# Side-chain swaps in a minibinder against a CheW-like protein

The target was a CheW-like domain-containing protein from a Gammaproteobacteria bacterium, and the sequence used may be a single domain of it. Its binding site combined strands, loops and short helical stretches, with both nonpolar and charged side chains.

Target sequence: MTDHSDELPLDGFLRVNALLLPVATTPLLVPMSAIAEIVSDDISITPFEAKDERFYGWIRWRNQTLPLLSFEGLSGTTQLPFTAASHIVILNAIGDASKSSFYGLVLQGFPRRIDIANSGGTRPIEKQKDVPGVLYNAELGAELVRIPDFEFLEMLIAEAPAPNDD

Starting 70-residue binder: PTELAAALLASPAWRIKGGKRVAYQMKNPKIELIVDDDDVIVYRLEDEDGAILYYFFSKDGNLLAEEWED

Predicted complex (target, then binder):
Amino acid sequence: MTDHSDELPLDGFLRVNALLLPVATTPLLVPMSAIAEIVSDDISITPFEAKDERFYGWIRWRNQTLPLLSFEGLSGTTQLPFTAASHIVILNAIGDASKSSFYGLVLQGFPRRIDIANSGGTRPIEKQKDVPGVLYNAELGAELVRIPDFEFLEMLIAEAPAPNDD
Amino acid sequence: PTELAAALLASPAWRIKGGKRVAYQMKNPKIELIVDDDDVIVYRLEDEDGAILYYFFSKDGNLLAEEWED
């Protein structure tokens, strides 16, 4: 909430801000609008009854039960253990495919805020063809980043089993 | 960095329907630079369903406007 009256932008400009989400391979770059919360508290994870490398299980967040995705587990590899270095971000589910309005994602470090305009030069964006859940590869300054395919991720969320106790 | 910003802003895009901002997931959008002059940079995004969105940036990379073609 701004002060009493909204401040006029100096030149009517909107800065483009993003979060860089550490995963085991190339970090994910997401718009701020995708993020509901960066979780600071400990959260208990309830594993699924049947093993699925794409999910850590369910979590309780703001009186809701949400699926918790493993980005590393999407490509057919084993998900990484959840440790003290792991972090959780809650993402908004924005498409029609998901039954939930939110979902969780496990990160391998703390997110960084990026001002896109001040990030330095970038290569042209390339579509990612061979990595599940990735829409584009890009450079952000000297760093390689990936923009996730949110439609793909939200379709996966729809495949998660329903929690046993509503 | 404005091409990356355009891709990022459209993941997902947002449009006004009935006075509300509603998320729109562009399906496999094609991103095209259509203007790059002394004042403005403009990208045109067109998805597989024919939705067309323009992003206008300052030369410094700030978002000036977004416009849907209806």

All structures and binding effects here were computed, and however believable, none was measured. Each trial swapped binder residues in the running best, initially the starting design, and was compared with it.

## Trial 1: Ala7 to Arg and Pro29 to Tyr

Swapping Ala7 to Arg and Pro29 to Tyr was predicted to destabilize the complex severely. Ala7, in the first helix, had rested against the target's Tyr136, which the loop residue Pro29 grazed. The variant had no reliable pose. Crowding near Tyr136 was possible, but neither swap could be singled out.

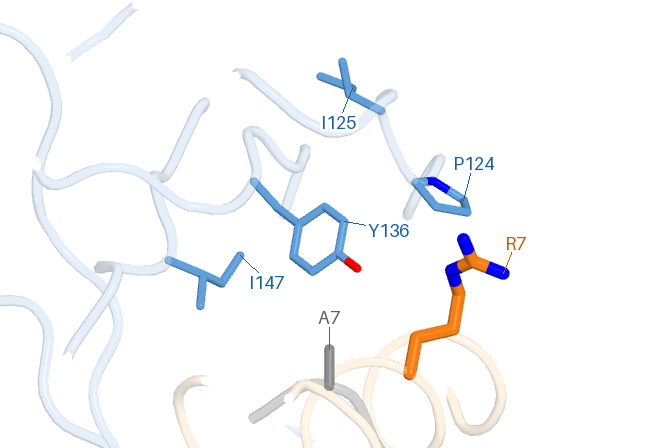
Ala7 to Arg near the target's Pro124, Ile125 and Tyr136, with the old side chain gray, the new one orange and target residues blue. Only one of the repeated predictions is pictured each time, with dashes for its possible hydrogen bonds; the discussion ignores those that don't recur across predictions.

## Trial 2: Asn28 to Asp

Asn28 to Asp left predicted affinity essentially unchanged. This loop residue traded a hydrogen bond with the target's Lys127 for a salt bridge. The cost of stripping water from the charges may have offset their attraction. Asn28 stayed.

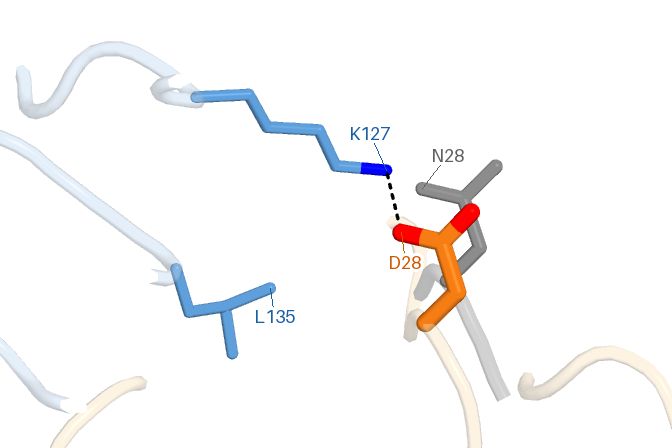
Asn28 to Asp beside the target's Lys127 and Leu135.

## Trial 3: Leu8 to Tyr

With Leu8 swapped to Tyr, affinity was expected to fall sharply. From the first helix, leucine had nestled among the target's Ala18, Leu29, Val30, Pro31 and Ile116. No dependable pose emerged with tyrosine, whose rigid ring and hydroxyl probably suited this nonpolar pocket poorly.

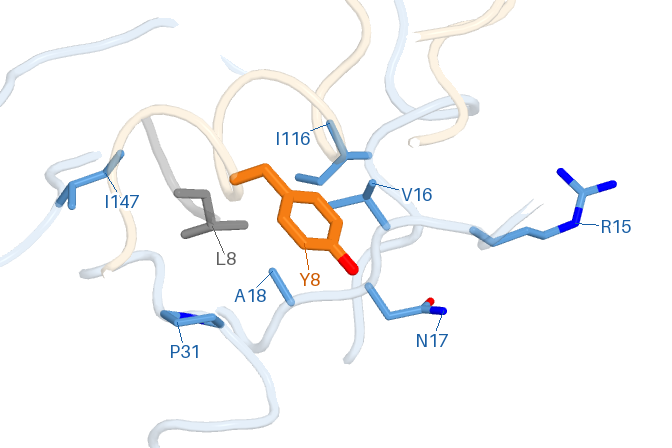
Leu8 to Tyr, overlaid on the earlier pose, near the target's Ala18, Pro31, Ile116 and Ile147.

## Trial 4: Ser58 to Asp and Leu64 to Ser

Together, Ser58 to Asp and Leu64 to Ser were predicted to leave stability about the same. On neighboring strands, Asp58 leaned on the target's Phe13 where serine had only brushed it, and Ser64 preserved leucine's contact with that ring. This edge seemed tolerant of polar residues, although opposing effects could have cancelled. Neither swap was kept.

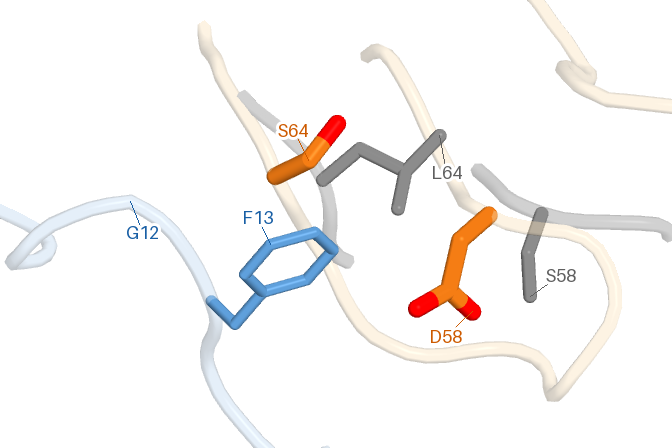
Leu64 to Ser and Ser58 to Asp beside the target's Gly12 and Phe13.

## Trial 5: Trp14 to Pro and Ile52 to Val

A large loss of affinity was expected from Trp14 to Pro with Ile52 to Val. Trp14, in the first strand, had lain against the target's Ser33, while Ile52 had no lasting target contact. The variant could not be placed reliably. Proline lacks a backbone NH and may have disrupted the strand, though the valine could also have contributed.

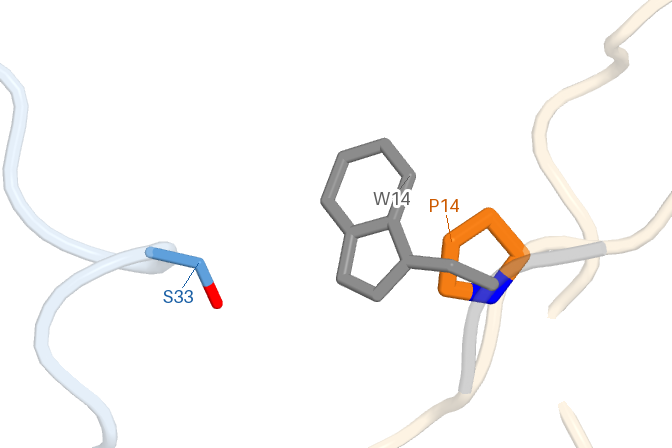
Trp14 to Pro, overlaid on the earlier pose, beside the target's Ser33.

## Trial 6: Leu8 to Ala and Asn28 to Leu

Leu8 to Ala with Asn28 to Leu was predicted to be strongly destabilizing. No trustworthy pose was found. Alanine would presumably leave leucine's pocket underfilled, and Leu28 could not offer asparagine's hydrogen bond to the target's Lys127. Their separate costs remained unknown.

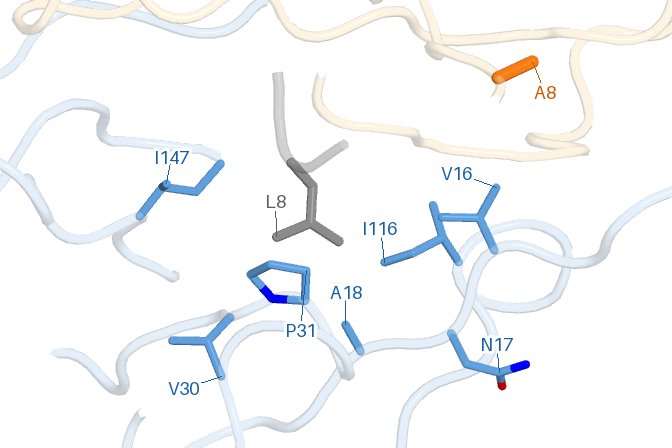
Leu8 to Ala, overlaid on the earlier pose, near the target's Ala18, Val30, Pro31 and Ile116.

## Trial 7: Pro12 to Phe and Pro29 to Met

Pro12 to Phe with Pro29 to Met was expected to enhance affinity greatly. In the loop after the first helix, Pro12 had touched the target's Ile94. Phe12 spread across the target's Ser33, Ala34, Asn92, Ile94 and Phe150, and its backbone hydrogen-bonded to Ser33. The ring plausibly buried surface that proline could not reach. Met29 pressed against the target's Tyr136 and made a backbone hydrogen bond to it. This variant became the running best.

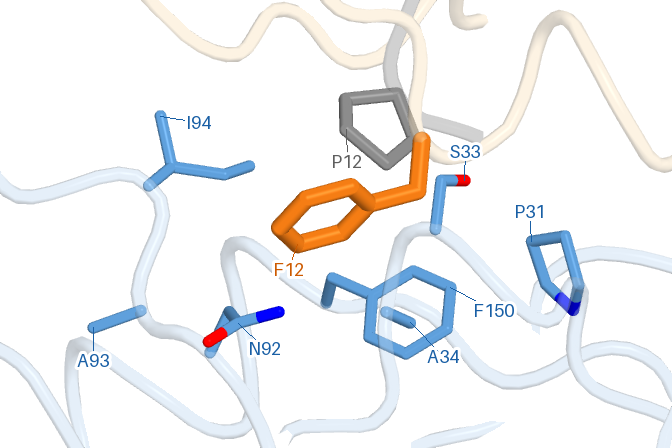
Pro12 to Phe among the target's Ser33, Ala34, Asn92, Ile94 and Phe150.

## Trial 8: Met29 to Pro

Returning Met29 to Pro made little difference to predicted stability. Proline lost the hydrogen bond but still lay against the target's Tyr136. Because this variant carried Phe12 alone, it pointed to that residue as the main source of the preceding gain. Met29 remained in the running best.

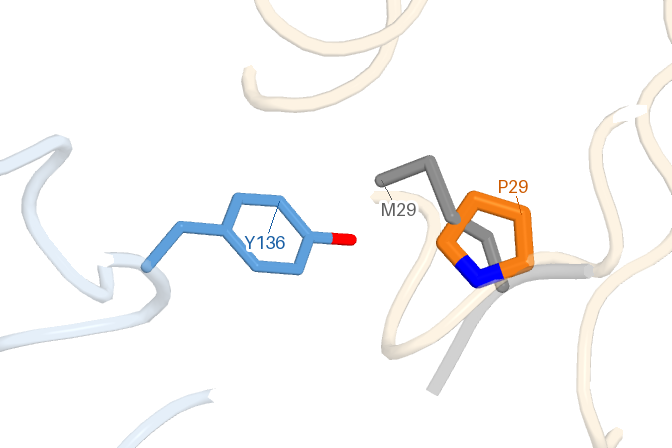
Met29 to Pro beside the target's Tyr136.

## Trial 9: Ile31 to Trp

Ile31 to Trp was predicted to stabilize the complex. From the third strand, isoleucine had scarcely reached the target's Ile125, whereas tryptophan lay against the target's Arg123. An indole offers a broad, electron-rich face to arginine, which may have outweighed the loss of backbone hydrogen bonds from binder residues 28 and 29 to the target's Tyr136. Trp31 was carried forward.

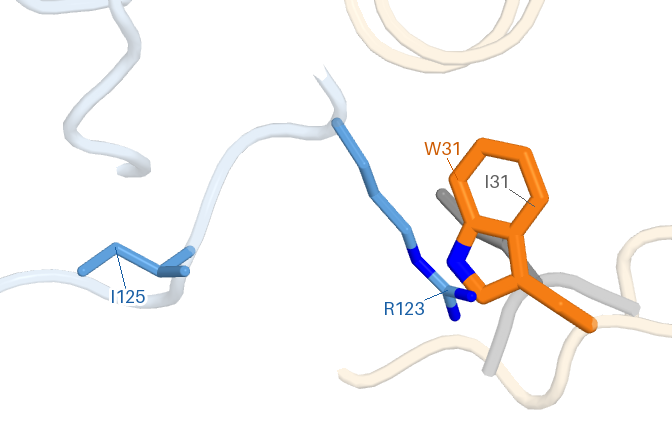
Ile31 to Trp near the target's Arg123 and Ile125.

## Trial 10: Glu3 to Asp

Shortening Glu3 to Asp was expected to reduce affinity. In the running best, this helix residue formed a salt bridge with the target's Arg123. Aspartate instead touched the target's Asn118, and the binder shifted. The charge was the same, so reach probably mattered. Glu3 stayed.

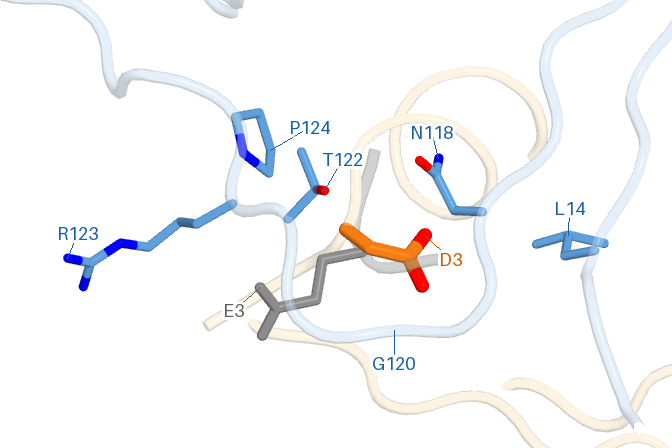
Glu3 to Asp near the target's Asn118 and Arg123.

## Trial 11: Asp60 to Val and Asn62 to Gln

The complex was predicted to be less stable with Asp60 to Val and Asn62 to Gln. Loop position 60 only skimmed the target's Ala117 either way. In the last strand, Asn62 had met the target's Phe13 and Leu14, but glutamine kept only Phe13. The binder also lost its Glu3 salt bridge and Trp31 contact with the target's Arg123, for no evident local reason. Both swaps were dropped.

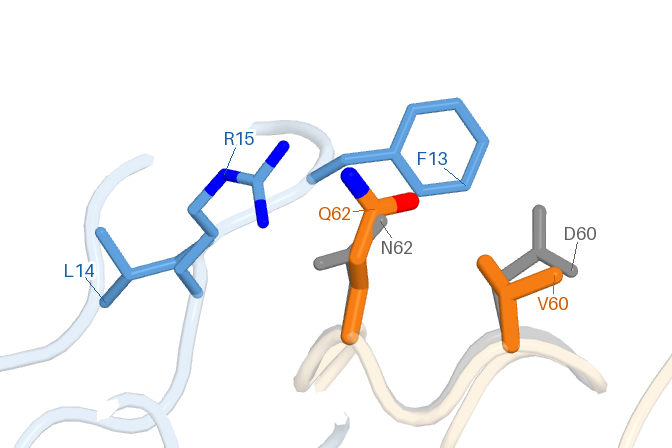
Asn62 to Gln and Asp60 to Val, with the target's Phe13, Leu14 and Arg15.

## Trial 12: Gln25 to Tyr and Phe57 to Ile

Gln25 to Tyr with Phe57 to Ile was expected to lower affinity. Gln25, in the second strand, had hydrogen-bonded to the target's Asp149 and the backbone of Phe150. Tyrosine bonded instead to the target's Glu154 and the backbone of Gly95, perhaps a poorer arrangement. Ile57 lost phenylalanine's faint contact with the target's Val16. Either swap could have been responsible, and neither was kept.

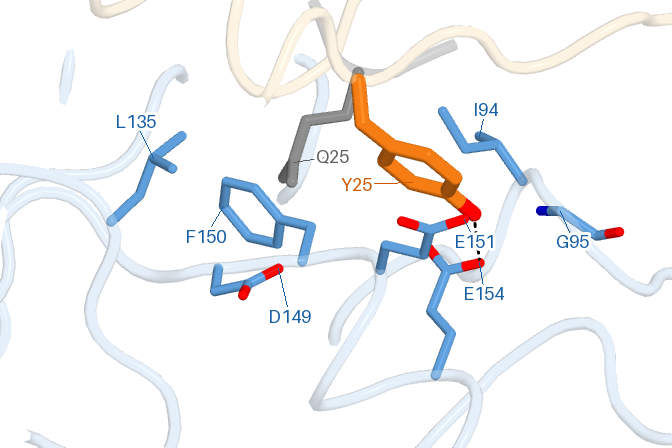
Gln25 to Tyr among the target's Gly95, Asp149, Phe150 and Glu154.

## Trial 13: Leu9 to Val and Phe57 to Trp

Pairing Leu9 to Val with Phe57 to Trp was predicted to destabilize the complex greatly. Val9 retained leucine's contact with the target's Val16, while Trp57 made no persistent target contact. The binder moved, and its Glu3 lost the target's Arg123. Local contacts explained little, although valine's low helix propensity or tryptophan's bulk might have disturbed the binder's fold.

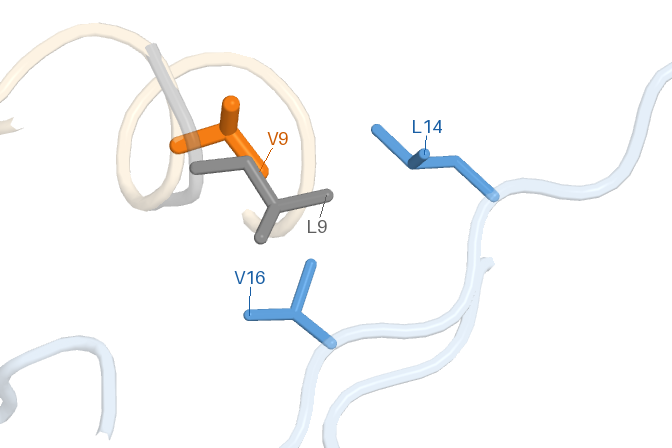
Leu9 to Val near the target's Leu14 and Val16.

## Trial 14: Gln25 to Arg

Gln25 to Arg was expected to reduce affinity sharply. Arginine formed a salt bridge with the target's Glu154 but gave up glutamine's hydrogen bonds to Asp149 and Phe150. The binder's Phe12 also lost its bond to the target's Ser33. As with tyrosine, a larger residue reached past glutamine's partners, suggesting that fit mattered more than complementary charge.

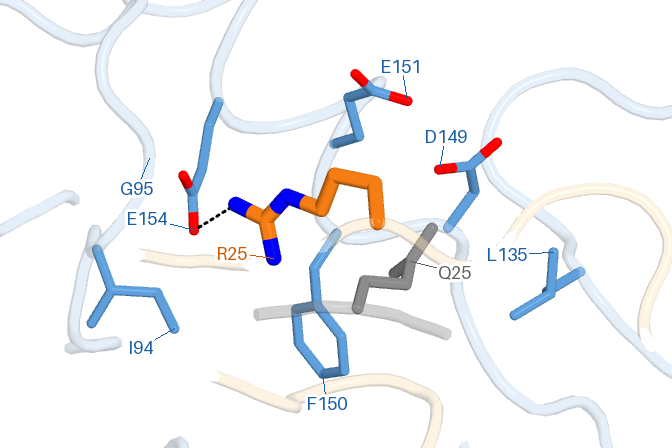
Gln25 to Arg near the target's Asp149, Phe150, Glu151 and Glu154.

## Trial 15: Phe12 to Leu and Trp31 to Ile

Predicted stability fell with Phe12 to Leu and Trp31 to Ile. Leucine kept the target's Ala34, Ile94 and Phe150 and added Pro31, but lost Ser33, Asn92 and Ala93. Ile31 no longer reached the target's Arg123. Undoing the earlier tryptophan gain could itself explain the decline, so leucine's cost was uncertain. Both aromatic residues stayed.

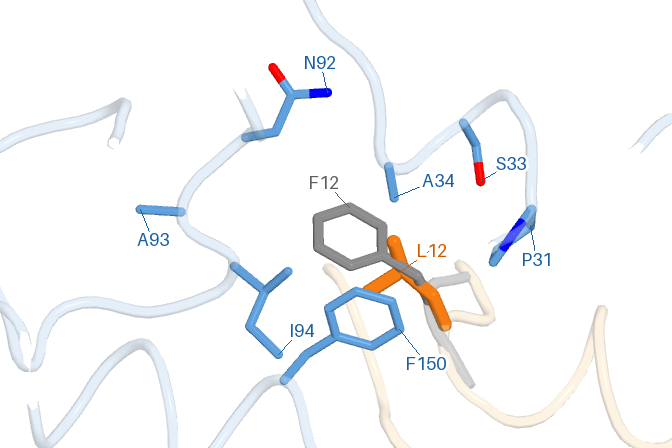
Phe12 to Leu among the target's Pro31, Ser33, Ala34, Asn92, Ile94 and Phe150.

## Trial 16: Leu8 to Met

Leu8 to Met was expected to reduce affinity. Methionine occupied the same pocket, gaining the target's Ala18 but losing Ile147, while the binder's Leu4 lost the target's Ile116 and Pro124. Taken with the tyrosine and alanine variants, this suggested a preference for leucine's compact, branched shape.

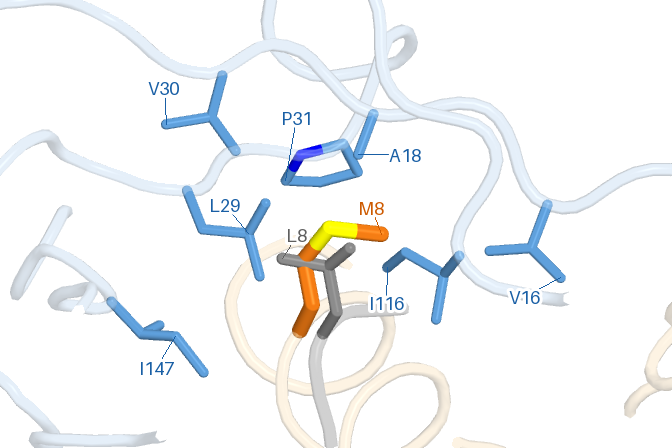
Leu8 to Met among the target's Ala18, Leu29, Pro31, Ile116 and Ile147.

## The final design

The best design overall came from trial 9 and carried Pro12 to Phe, Pro29 to Met and Ile31 to Trp. Its interface was modelled with confidence, and it was expected to bind far more tightly than the starting design.

Final binder: PTELAAALLASFAWRIKGGKRVAYQMKNMKWELIVDDDDVIVYRLEDEDGAILYYFFSKDGNLLAEEWED

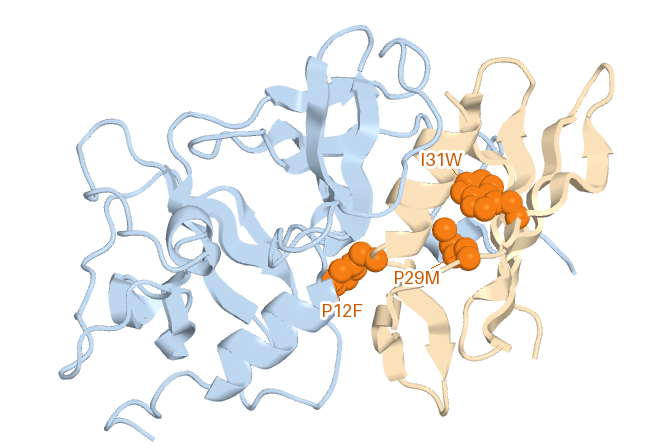
The final complex, with the target pale blue, the binder pale orange and side chains that differ from the start as orange spheres.

## What this target wants from a binder

The predictions favored two nonpolar anchors: leucine at binder position 8, in the pocket around the target's Leu29, Pro31 and Ile116, and phenylalanine at 12, spanning the target's Ser33, Ile94 and Phe150. They also favored tryptophan at 31 and glutamate at 3, both engaging the target's Arg123, and glutamine at 25, hydrogen-bonding to the target's Asp149 and Phe150. The binder's Leu4 packing and Leu63 backbone bond to the target's Leu14 persisted in the final model, though neither position was varied.

Binder position 29 accepted methionine or proline, and 28 accepted asparagine or aspartate. The predictions argued against reshaping Leu8, shortening Glu3 or putting arginine at 25. Paired swaps advised caution, less conclusively, about arginine at 7, valine at 9, proline at 14 and replacing Phe57. A new salt bridge was not enough by itself, and the predicted gains came from aromatic rings reaching target surface that smaller residues had missed.